Editing a nanobody against an HTH HARE-type domain protein

The target is an HTH HARE-type domain-containing protein from Actinomycetota.

Target sequence: MSSRVTMTYLEAAVHVLKAAQRPLTTKEITERAIDTGLLTPLGKTPHATMSAALYKAVQREQGIVKLEMPGEIRARRGSVRWALADT

Starting nanobody, numbered sequentially along the chain: QVQLVESGGSLVQPGGSLRLSCAASGRTSLLLNMGWFRQAPGKEREFVAAIKLLRGRTNYADSAKGRFTLSRDNTKNTVYLQMNSLKPDDTAVYYCAASDRLIRLSIEEKYSYWGQGTQVTVSS

Here is the predicted structure of the unmutated complex.
């Protein structure tokens, strides 16, 4: 039985980031959201959809911050990471 | 969307205590802040107290400091305002408010969701 997506990409990202307690890349957020059943992607580009949702959340000041942390081993070279705002 | 329902407003004598509750329902996972405002008859609505839901940091108006305590339940969907040492000047309709954006907590225009209010009357 196919499940509808009941959680938005932003909601799933927030859940994943709360659980992780550290900054994550778009790929990590997307994969954890899918692996834990928070998202059931209907389209072909879940990482791009997550990226768009995260960028909009930053623009709208919805509790997400973008971190650019080059050289981090876990972040891959120059990768953007996302975290929950603590302000 | 998000719905807020206040409860606990009552008539009490000066020096008494009340506990107000605000329960959030609906799409609450993105809420960042919840707080309380109040409006006495003929006056503008004013900030009382608010909490940042992620880490629990609170902010209080000067009139509330030392007498009122804001807290939340484990789900972070319900906040409580414990009001002690109540005075007639605390008589007002108390409104719960919430926001899914990063805001300065005392600025009422930044809150997107509002409850219907609960009446607190402090009178002998």
């Amino acid at each position: 039985m196919s499940s509808r997506v009941t959680m938005t990409y932003l909601e799933a990202a927030v859940h994943v980031l709360k659980a992780a307690q550290r900054p994550l890349t778009t790929k990590e957020i997307t994969e954890r959201a899918i692996d834990t059943g928070l998202l059931t992607p209907l389209g072909k580009t879940p990482h791009a959809t997550m990226s768009a949702a995260l960028y909009k959340a930053v623009q709208r000041e919805q509790g997400i911050v973008k971190l650019e942390m080059p050289g981090e081993i876990r972040a891959r070279r120059g990768s953007v990471r996302w975290a929950l705002a603590d302000t | 969307q998000v719905q807020l329902v206040e409860s606990g407003g009552s008539l009490v004598q000066p020096g008494g205590s009340l506990r107000l509750s605000c329960a959030a329902s609906g799409r609450t996972s993105l809420l960042l802040n919840m707080g309380w405002f109040r409006q006495a008859p003929g006056k503008e609505r004013e900030f009382v107290a608010a909490i940042k839901l992620l880490r629990g940091r609170t902010n209080y108006a000067d009139s509330a400091k030392g007498r009122f305590t804001l807290s939340r339940d484990n789900t972070k969907n319900t906040v409580y305002l414990q009001m002690n040492s109540l005075k007639p000047d605390d008589t007002a309709v108390y409104y719960c408010a919430a926001s899914d954006r990063l805001i300065r907590l005392s600025i009422e225009e930044k809150y997107s969701y509002w409850g219907q209010g609960t009446q607190v009357t402090v009178s002998s």

All structures and binding outcomes here are computed predictions, not laboratory measurements.

In the starting binder, S29 lightly brushes the target's E11, V14 and K18, and D100 grazes the target's E61 and Q62. Does the S29->E/D100->N variant bind more tightly?

Prediction: No, binding is far weaker. The variant cannot be placed reliably on the target. A glutamate near the target's E11 may be repelled, but the two edits cannot be judged separately. The starting design remains the parent sequence, the best so far, on which edits are made.

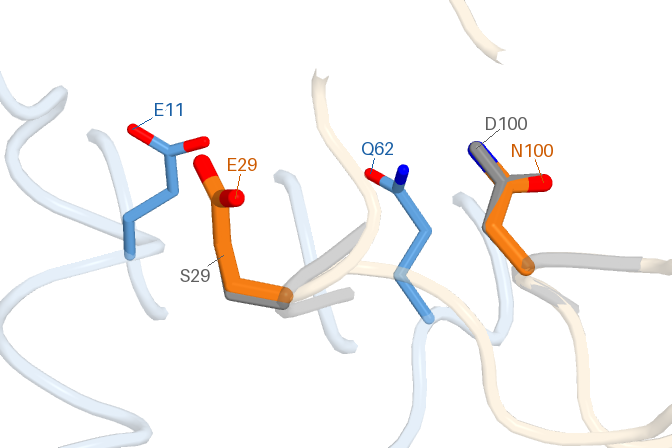
S29->E/D100->N laid onto the parent pose near target E11 and Q62, with old side chains gray, new ones orange and target residues blue. Here and below, any dashes link polar atoms that lie close in one sampled model; some don't hold up in repeat predictions, and the text doesn't count them.

The binder's L32, in CDR1, rests against the target's loop residues Q62 and G63. Could L32->Y cost the binder some of its grip?

Prediction: Yes, the grip loosens greatly, and no dependable bound arrangement emerges. Glycine has no side chain, so the leucine lies close to the target's backbone, where a larger, rigid ring may not fit.

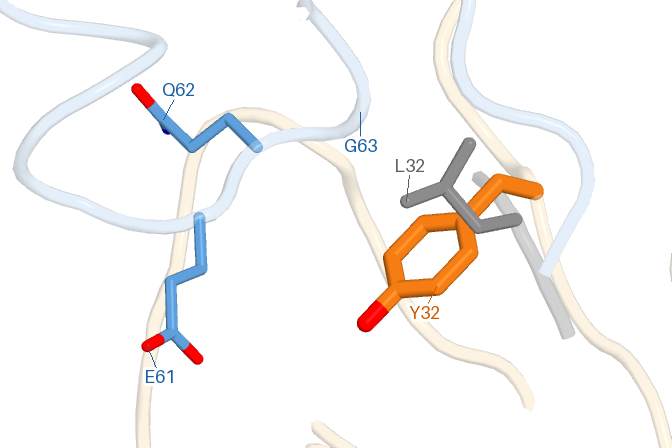
L32->Y beside target E61, Q62 and G63.

In CDR2, the binder's R55 lies against the target's D86 and forms a salt bridge with it. In CDR3, R101 only skims the target's R60 and E61. What is the binding outcome of R55->H/R101->Y?

Prediction: A large reduction, with no trustworthy complex. Histidine is shorter than arginine and mostly neutral, so it probably gives up the salt bridge, though the tyrosine could also be responsible.

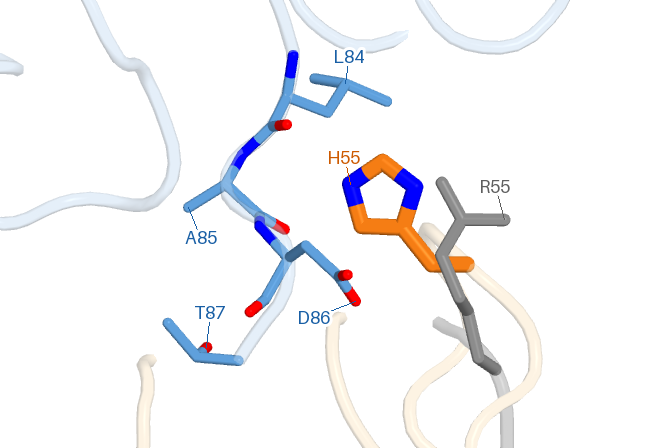
R55->H beside target L84, A85, D86 and T87.

The binder's K52 touches the target's last residue, T87, and hydrogen bonds to its backbone, while E108 in CDR3 has no lasting target contact. With K52->R/E108->P, is binding tightened or loosened?

Prediction: Tightened, by the look of it, and both edits enter the parent sequence. R52 still meets T87 but lacks the hydrogen bond, and P108 makes no steady contact. The binder's R101 now sits near the like-charged target R60, and its R55 loses packing against target D86. These contacts do not explain the gain. Proline might stiffen CDR3 helpfully, but neither edit can be credited alone.

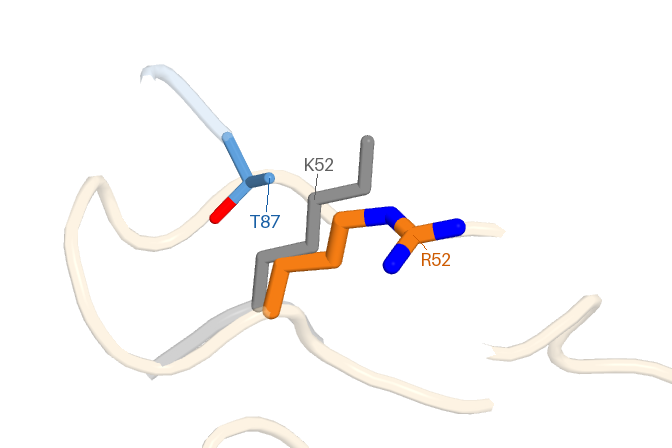
K52->R beside target T87.

The binder's S29 still makes only glancing contact with E11, V14 and K18 on a target helix. True or false: relative to the parent sequence, S29->N would favor binding.

Prediction: False; it strongly disfavors binding, leaving the binder without a convincing position. The larger polar amide may be pressed against the helix without finding hydrogen bond partners to replace water.

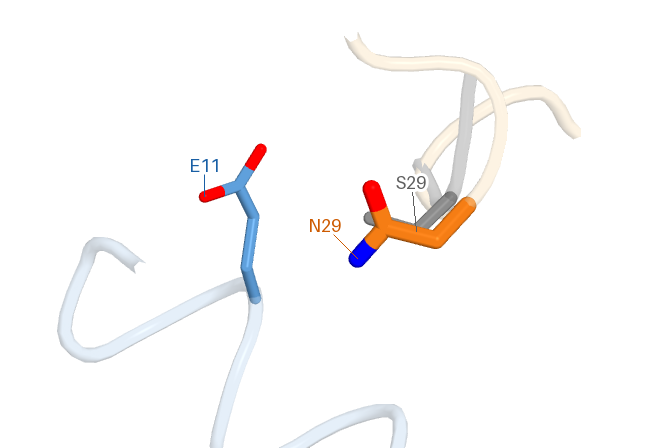
S29->N laid onto the parent pose near target E11.

Next to the lightly engaged S29, the binder's L30 nestles against the target's L10, E11 and V14. Does the S29->A/L30->P variant bind more tightly than the parent sequence?

Prediction: No, binding is much weaker, and the placement is uncertain. Proline would shrink the hydrophobic contact and could bend CDR1, although losing the serine hydroxyl may matter too.

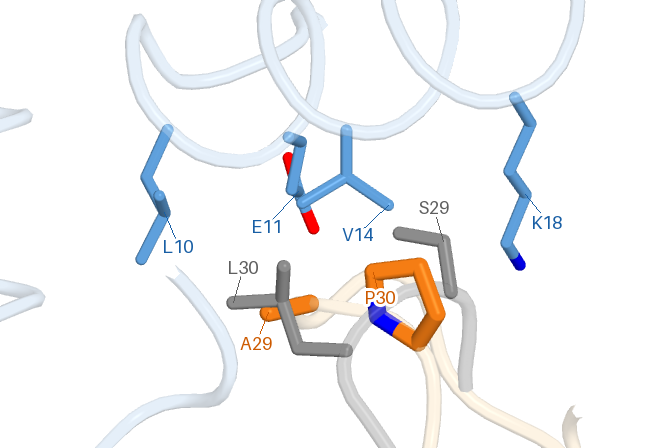
S29->A/L30->P laid onto the parent pose near target L10, E11, V14 and K18.

The binder's R52 leans on the target's T87, and its D100 just reaches target E61 and Q62. Could R52->Q/D100->Y cost some grip?

Prediction: Yes, the grip loosens sharply, with no reliable complex to inspect. Glutamine removes a positive charge near the target's acidic end, and tyrosine adds bulk to CDR3. Either could account for the loss.

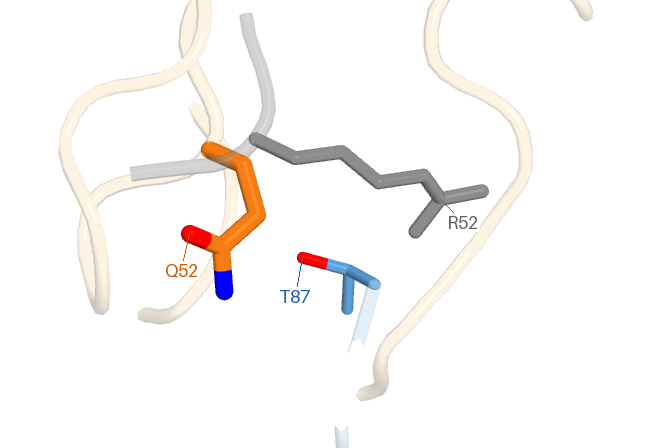
R52->Q beside target T87.

The binder's L102, in CDR3, makes a backbone-to-backbone hydrogen bond with the target's E61 and fits against E61, G63 and A85. What is the binding outcome of L102->F?

Prediction: A large reduction, and the binder finds no clear seat. Both side chains are hydrophobic, so shape is the likely issue. A broad ring may hold the two backbones too far apart for their hydrogen bond.

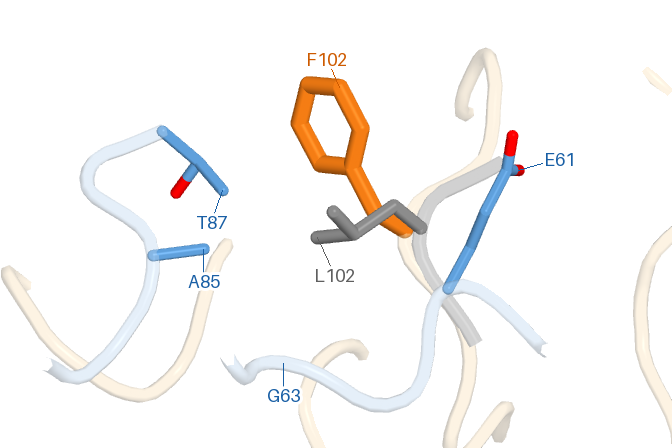
L102->F among target E61, G63, A85 and T87.

The binder's R27, in CDR1, forms a salt bridge with target E11 and a hydrogen bond to the backbone of target T6. Its L102 sits against target E61, G63 and A85. With R27->K/L102->Y, is binding tightened or loosened?

Prediction: Greatly loosened, it appears, with no credible bound geometry. Tyrosine may crowd the site much as phenylalanine seems to, while lysine keeps the charge but offers fewer hydrogen bonding options than arginine.

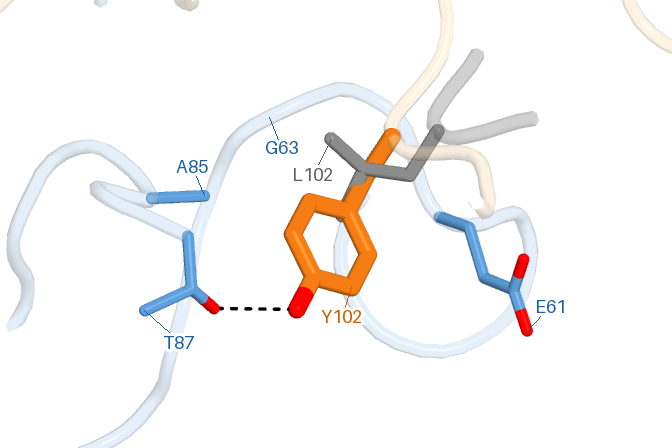
L102->Y among target E61, G63, A85 and T87.

The binder's R101 hydrogen bonds to the backbone of target R60 despite their like charges, and its neighbor L102 bonds to the backbone of target E61. True or false: R101->E/L102->F would favor binding.

Prediction: False; binding is heavily disfavored, and the new contacts cannot be read with confidence. Reversing the charge near R60 looks attractive on paper, but L102->F is already damaging alone. The variant shows only that glutamate does not rescue it.

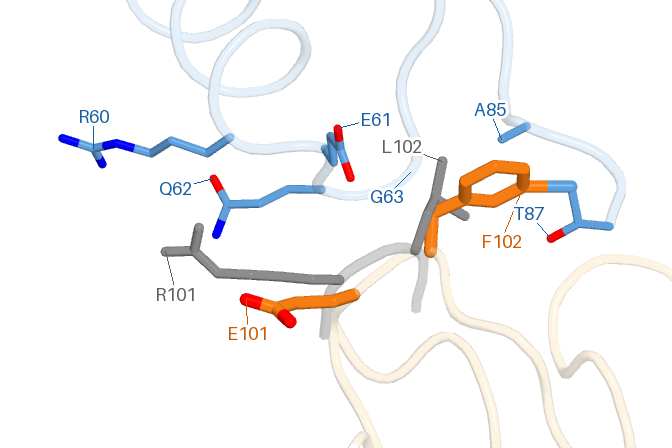
R101->E/L102->F near target R60, E61, G63 and A85.

The binder's R27 holds the target's E11 and T6 backbone, while its S29 brushes the target helix. Does the R27->T/S29->R variant bind more tightly?

Prediction: No, binding is far weaker, with no settled arrangement. Threonine cannot form the salt bridge, and an arginine two positions along apparently does not stand in for the original.

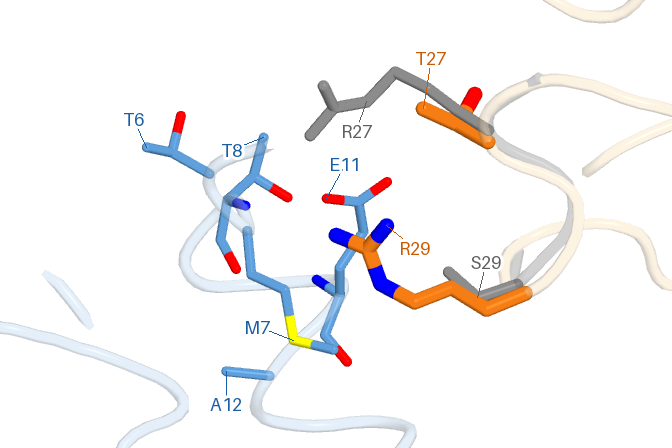
R27->T/S29->R laid onto the parent pose near target T6, M7, T8, E11 and A12.

The binder's R52 and R55 both touch target T87, and R55 also forms a salt bridge with target D86. Could R52->T/R55->K cost some grip?

Prediction: Yes, the grip loosens, though less drastically than in the earlier losses. Locally the fit looks reasonable: T52 touches T87 and hydrogen bonds to its backbone, and K55 lies against D86 with a salt bridge. Elsewhere, binder L32 loses target Q62, binder L102 loses target G63, and binder R101 no longer sits near the charge of target R60. A shift in how the binder sits may outweigh the local contacts.

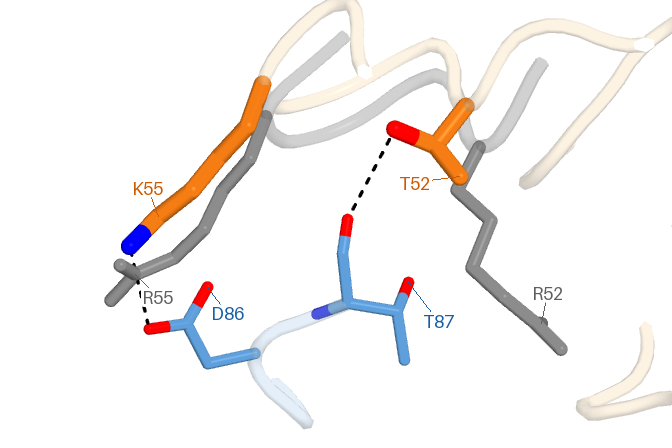
R52->T/R55->K beside target D86 and T87.

In the parent sequence, R27 reaches both the target's E11 side chain and its T6 backbone. What is the binding outcome of R27->H?

Prediction: A large reduction, without a well-defined complex. This single edit points to position 27 itself. Histidine probably lacks both the length and the steady positive charge to pair with E11.

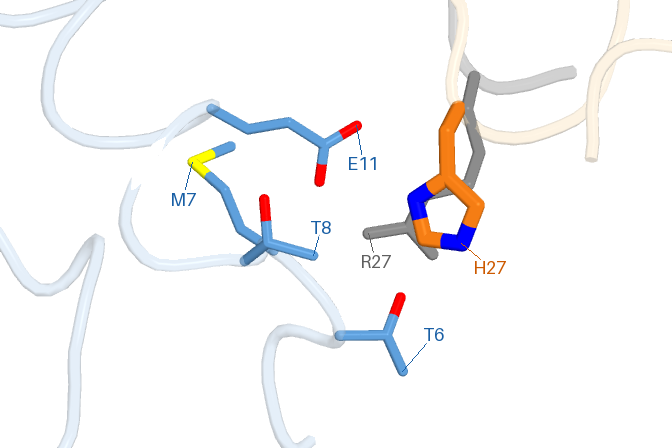
R27->H near target T6, M7, T8 and E11.

The binder's small, polar S29 scarcely reaches the target's E11, V14 and K18. With S29->L, is binding tightened or loosened?

Prediction: Tightened, by the look of it, and the edit joins the parent sequence. L29 settles against the target's M7 and E11. It likely buries nonpolar surface on the methionine and the carbon stem of the glutamate. Asparagine is similar in size yet fares badly here, which suggests that hydrophobic character makes the difference.

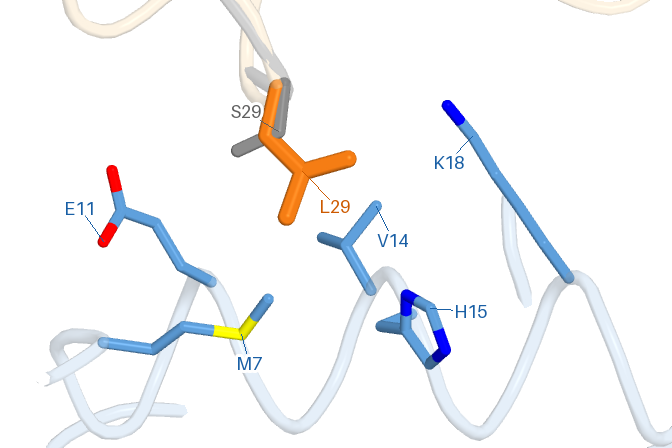
S29->L near target M7, E11, V14, H15 and K18.

In the updated parent sequence, R27 keeps its salt bridge to the target's E11. True or false: R27->K would favor binding.

Prediction: False; it strongly disfavors binding. K27 makes only faint contact with E11, and the salt bridge is gone. Positive charge alone seems insufficient, and arginine's longer reach and flat guanidinium group probably matter.

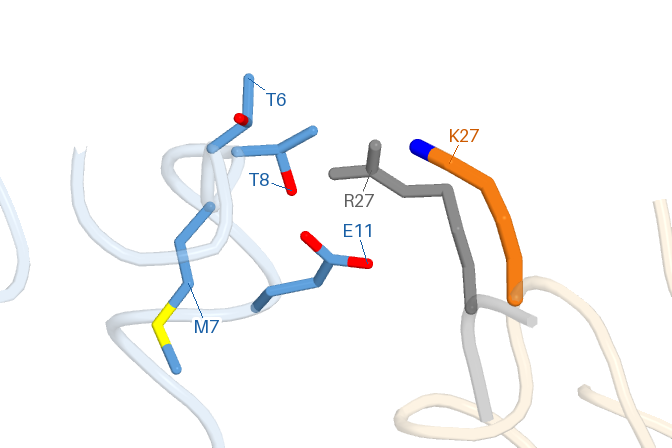
R27->K near target T6, M7, T8 and E11.

The binder's R52 now lies along target D86 and T87, while K110 in CDR3 has no persistent target contact. Does the R52->S/K110->E variant bind more tightly?

Prediction: No, binding is much weaker. S52 hydrogen bonds to T87 but gives up arginine's packing, E110 still has no steady contact, and binder L102 loses target G63. Less contact surface may be the cause, as may a more negative binder facing an acidic site.

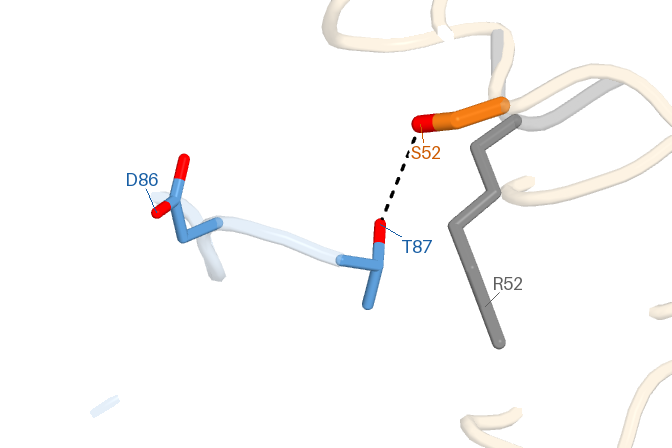
R52->S beside target D86 and T87.

The binder's R52 covers target D86 and T87, and its L102 meets target E61 and G63. Could R52->S/L102->F cost some grip?

Prediction: Yes, the grip loosens severely, and the binder cannot be positioned reliably. This agrees with the result for L102->F alone, so it says little about the serine.

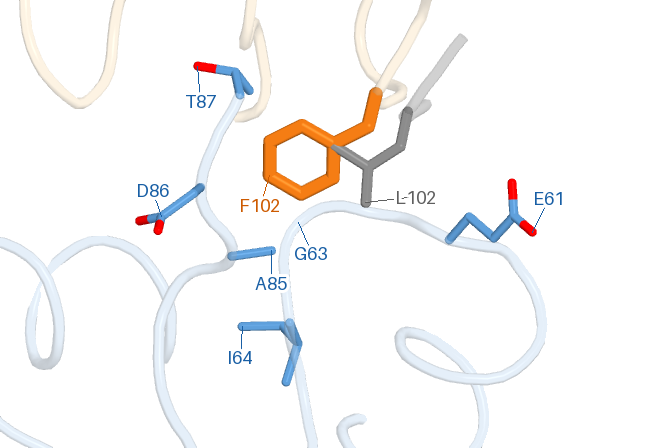
L102->F among target E61, G63, I64, A85, D86 and T87.

The binder's R55 now only grazes target D86, whereas its R52 rests against both D86 and T87. What is the binding outcome of R52->E/R55->T?

Prediction: A large reduction, with no persuasive bound structure. Together the edits remove two positive charges and add a negative one beside D86, so repulsion is a plausible cause.

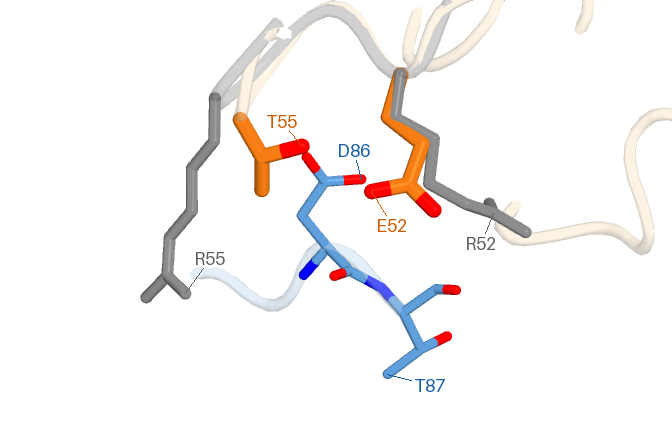
R52->E/R55->T laid onto the parent pose near target D86 and T87.

The binder's R27 pairs with target E11, and its L29 fits against target M7 and E11. With R27->Y/L29->F, is binding tightened or loosened?

Prediction: Greatly loosened, it seems, and the binder's position is unresolved. Losing the salt bridge could be enough to explain this, so whether position 29 accepts a ring remains open.

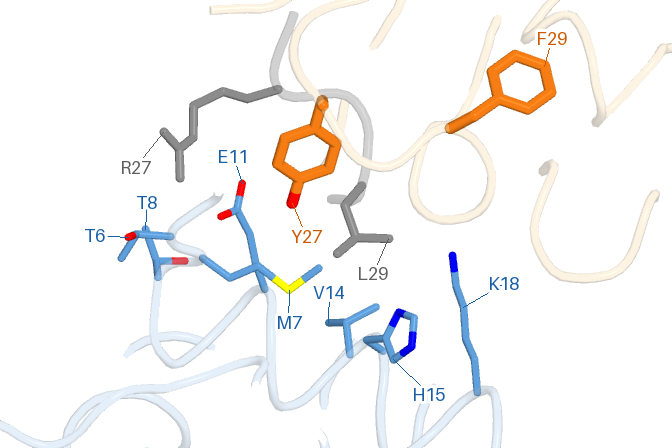
R27->Y/L29->F laid onto the parent pose near target M7, E11, V14 and their neighbors.

The best design carries S29->L/K52->R/E108->P. It is predicted to bind far better than the starting nanobody, with moderate confidence in the modelled interface.

Final sequence: QVQLVESGGSLVQPGGSLRLSCAASGRTLLLLNMGWFRQAPGKEREFVAAIRLLRGRTNYADSAKGRFTLSRDNTKNTVYLQMNSLKPDDTAVYYCAASDRLIRLSIPEKYSYWGQGTQVTVSS

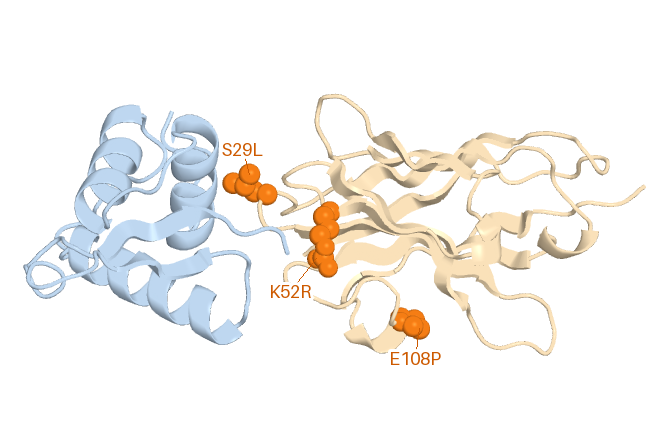
The final complex, with the target pale blue, the binder pale orange and the side chains that differ from the start as orange spheres.

Along the target's M7 to V14 stretch, the predictions favor arginine at binder position 27 for the salt bridge to E11, supported by leucine at 29 against target M7 and E11 and leucine at 30 against target L10, E11 and V14. Lysine or histidine at 27 and asparagine at 29 are each enough to cause a large predicted loss.

At the target's E61 to G63 loop, they favor leucines at binder positions 32 and 102, with the backbone of 102 hydrogen bonded to target E61. The aromatic replacements tried at these positions are best avoided.

At the target's L84 to T87 end, they favor a CDR2 that keeps leucine at 54 and positive side chains at 52 and 55. This advice is less certain, because 54 is never varied, edits at 52 and 55 always come paired with another edit, and R52 shares its gain with P108. Overall, the predictions favor leucine-sized hydrophobic contacts flanked by arginines that face the target's acidic residues, without added negative charge nearby.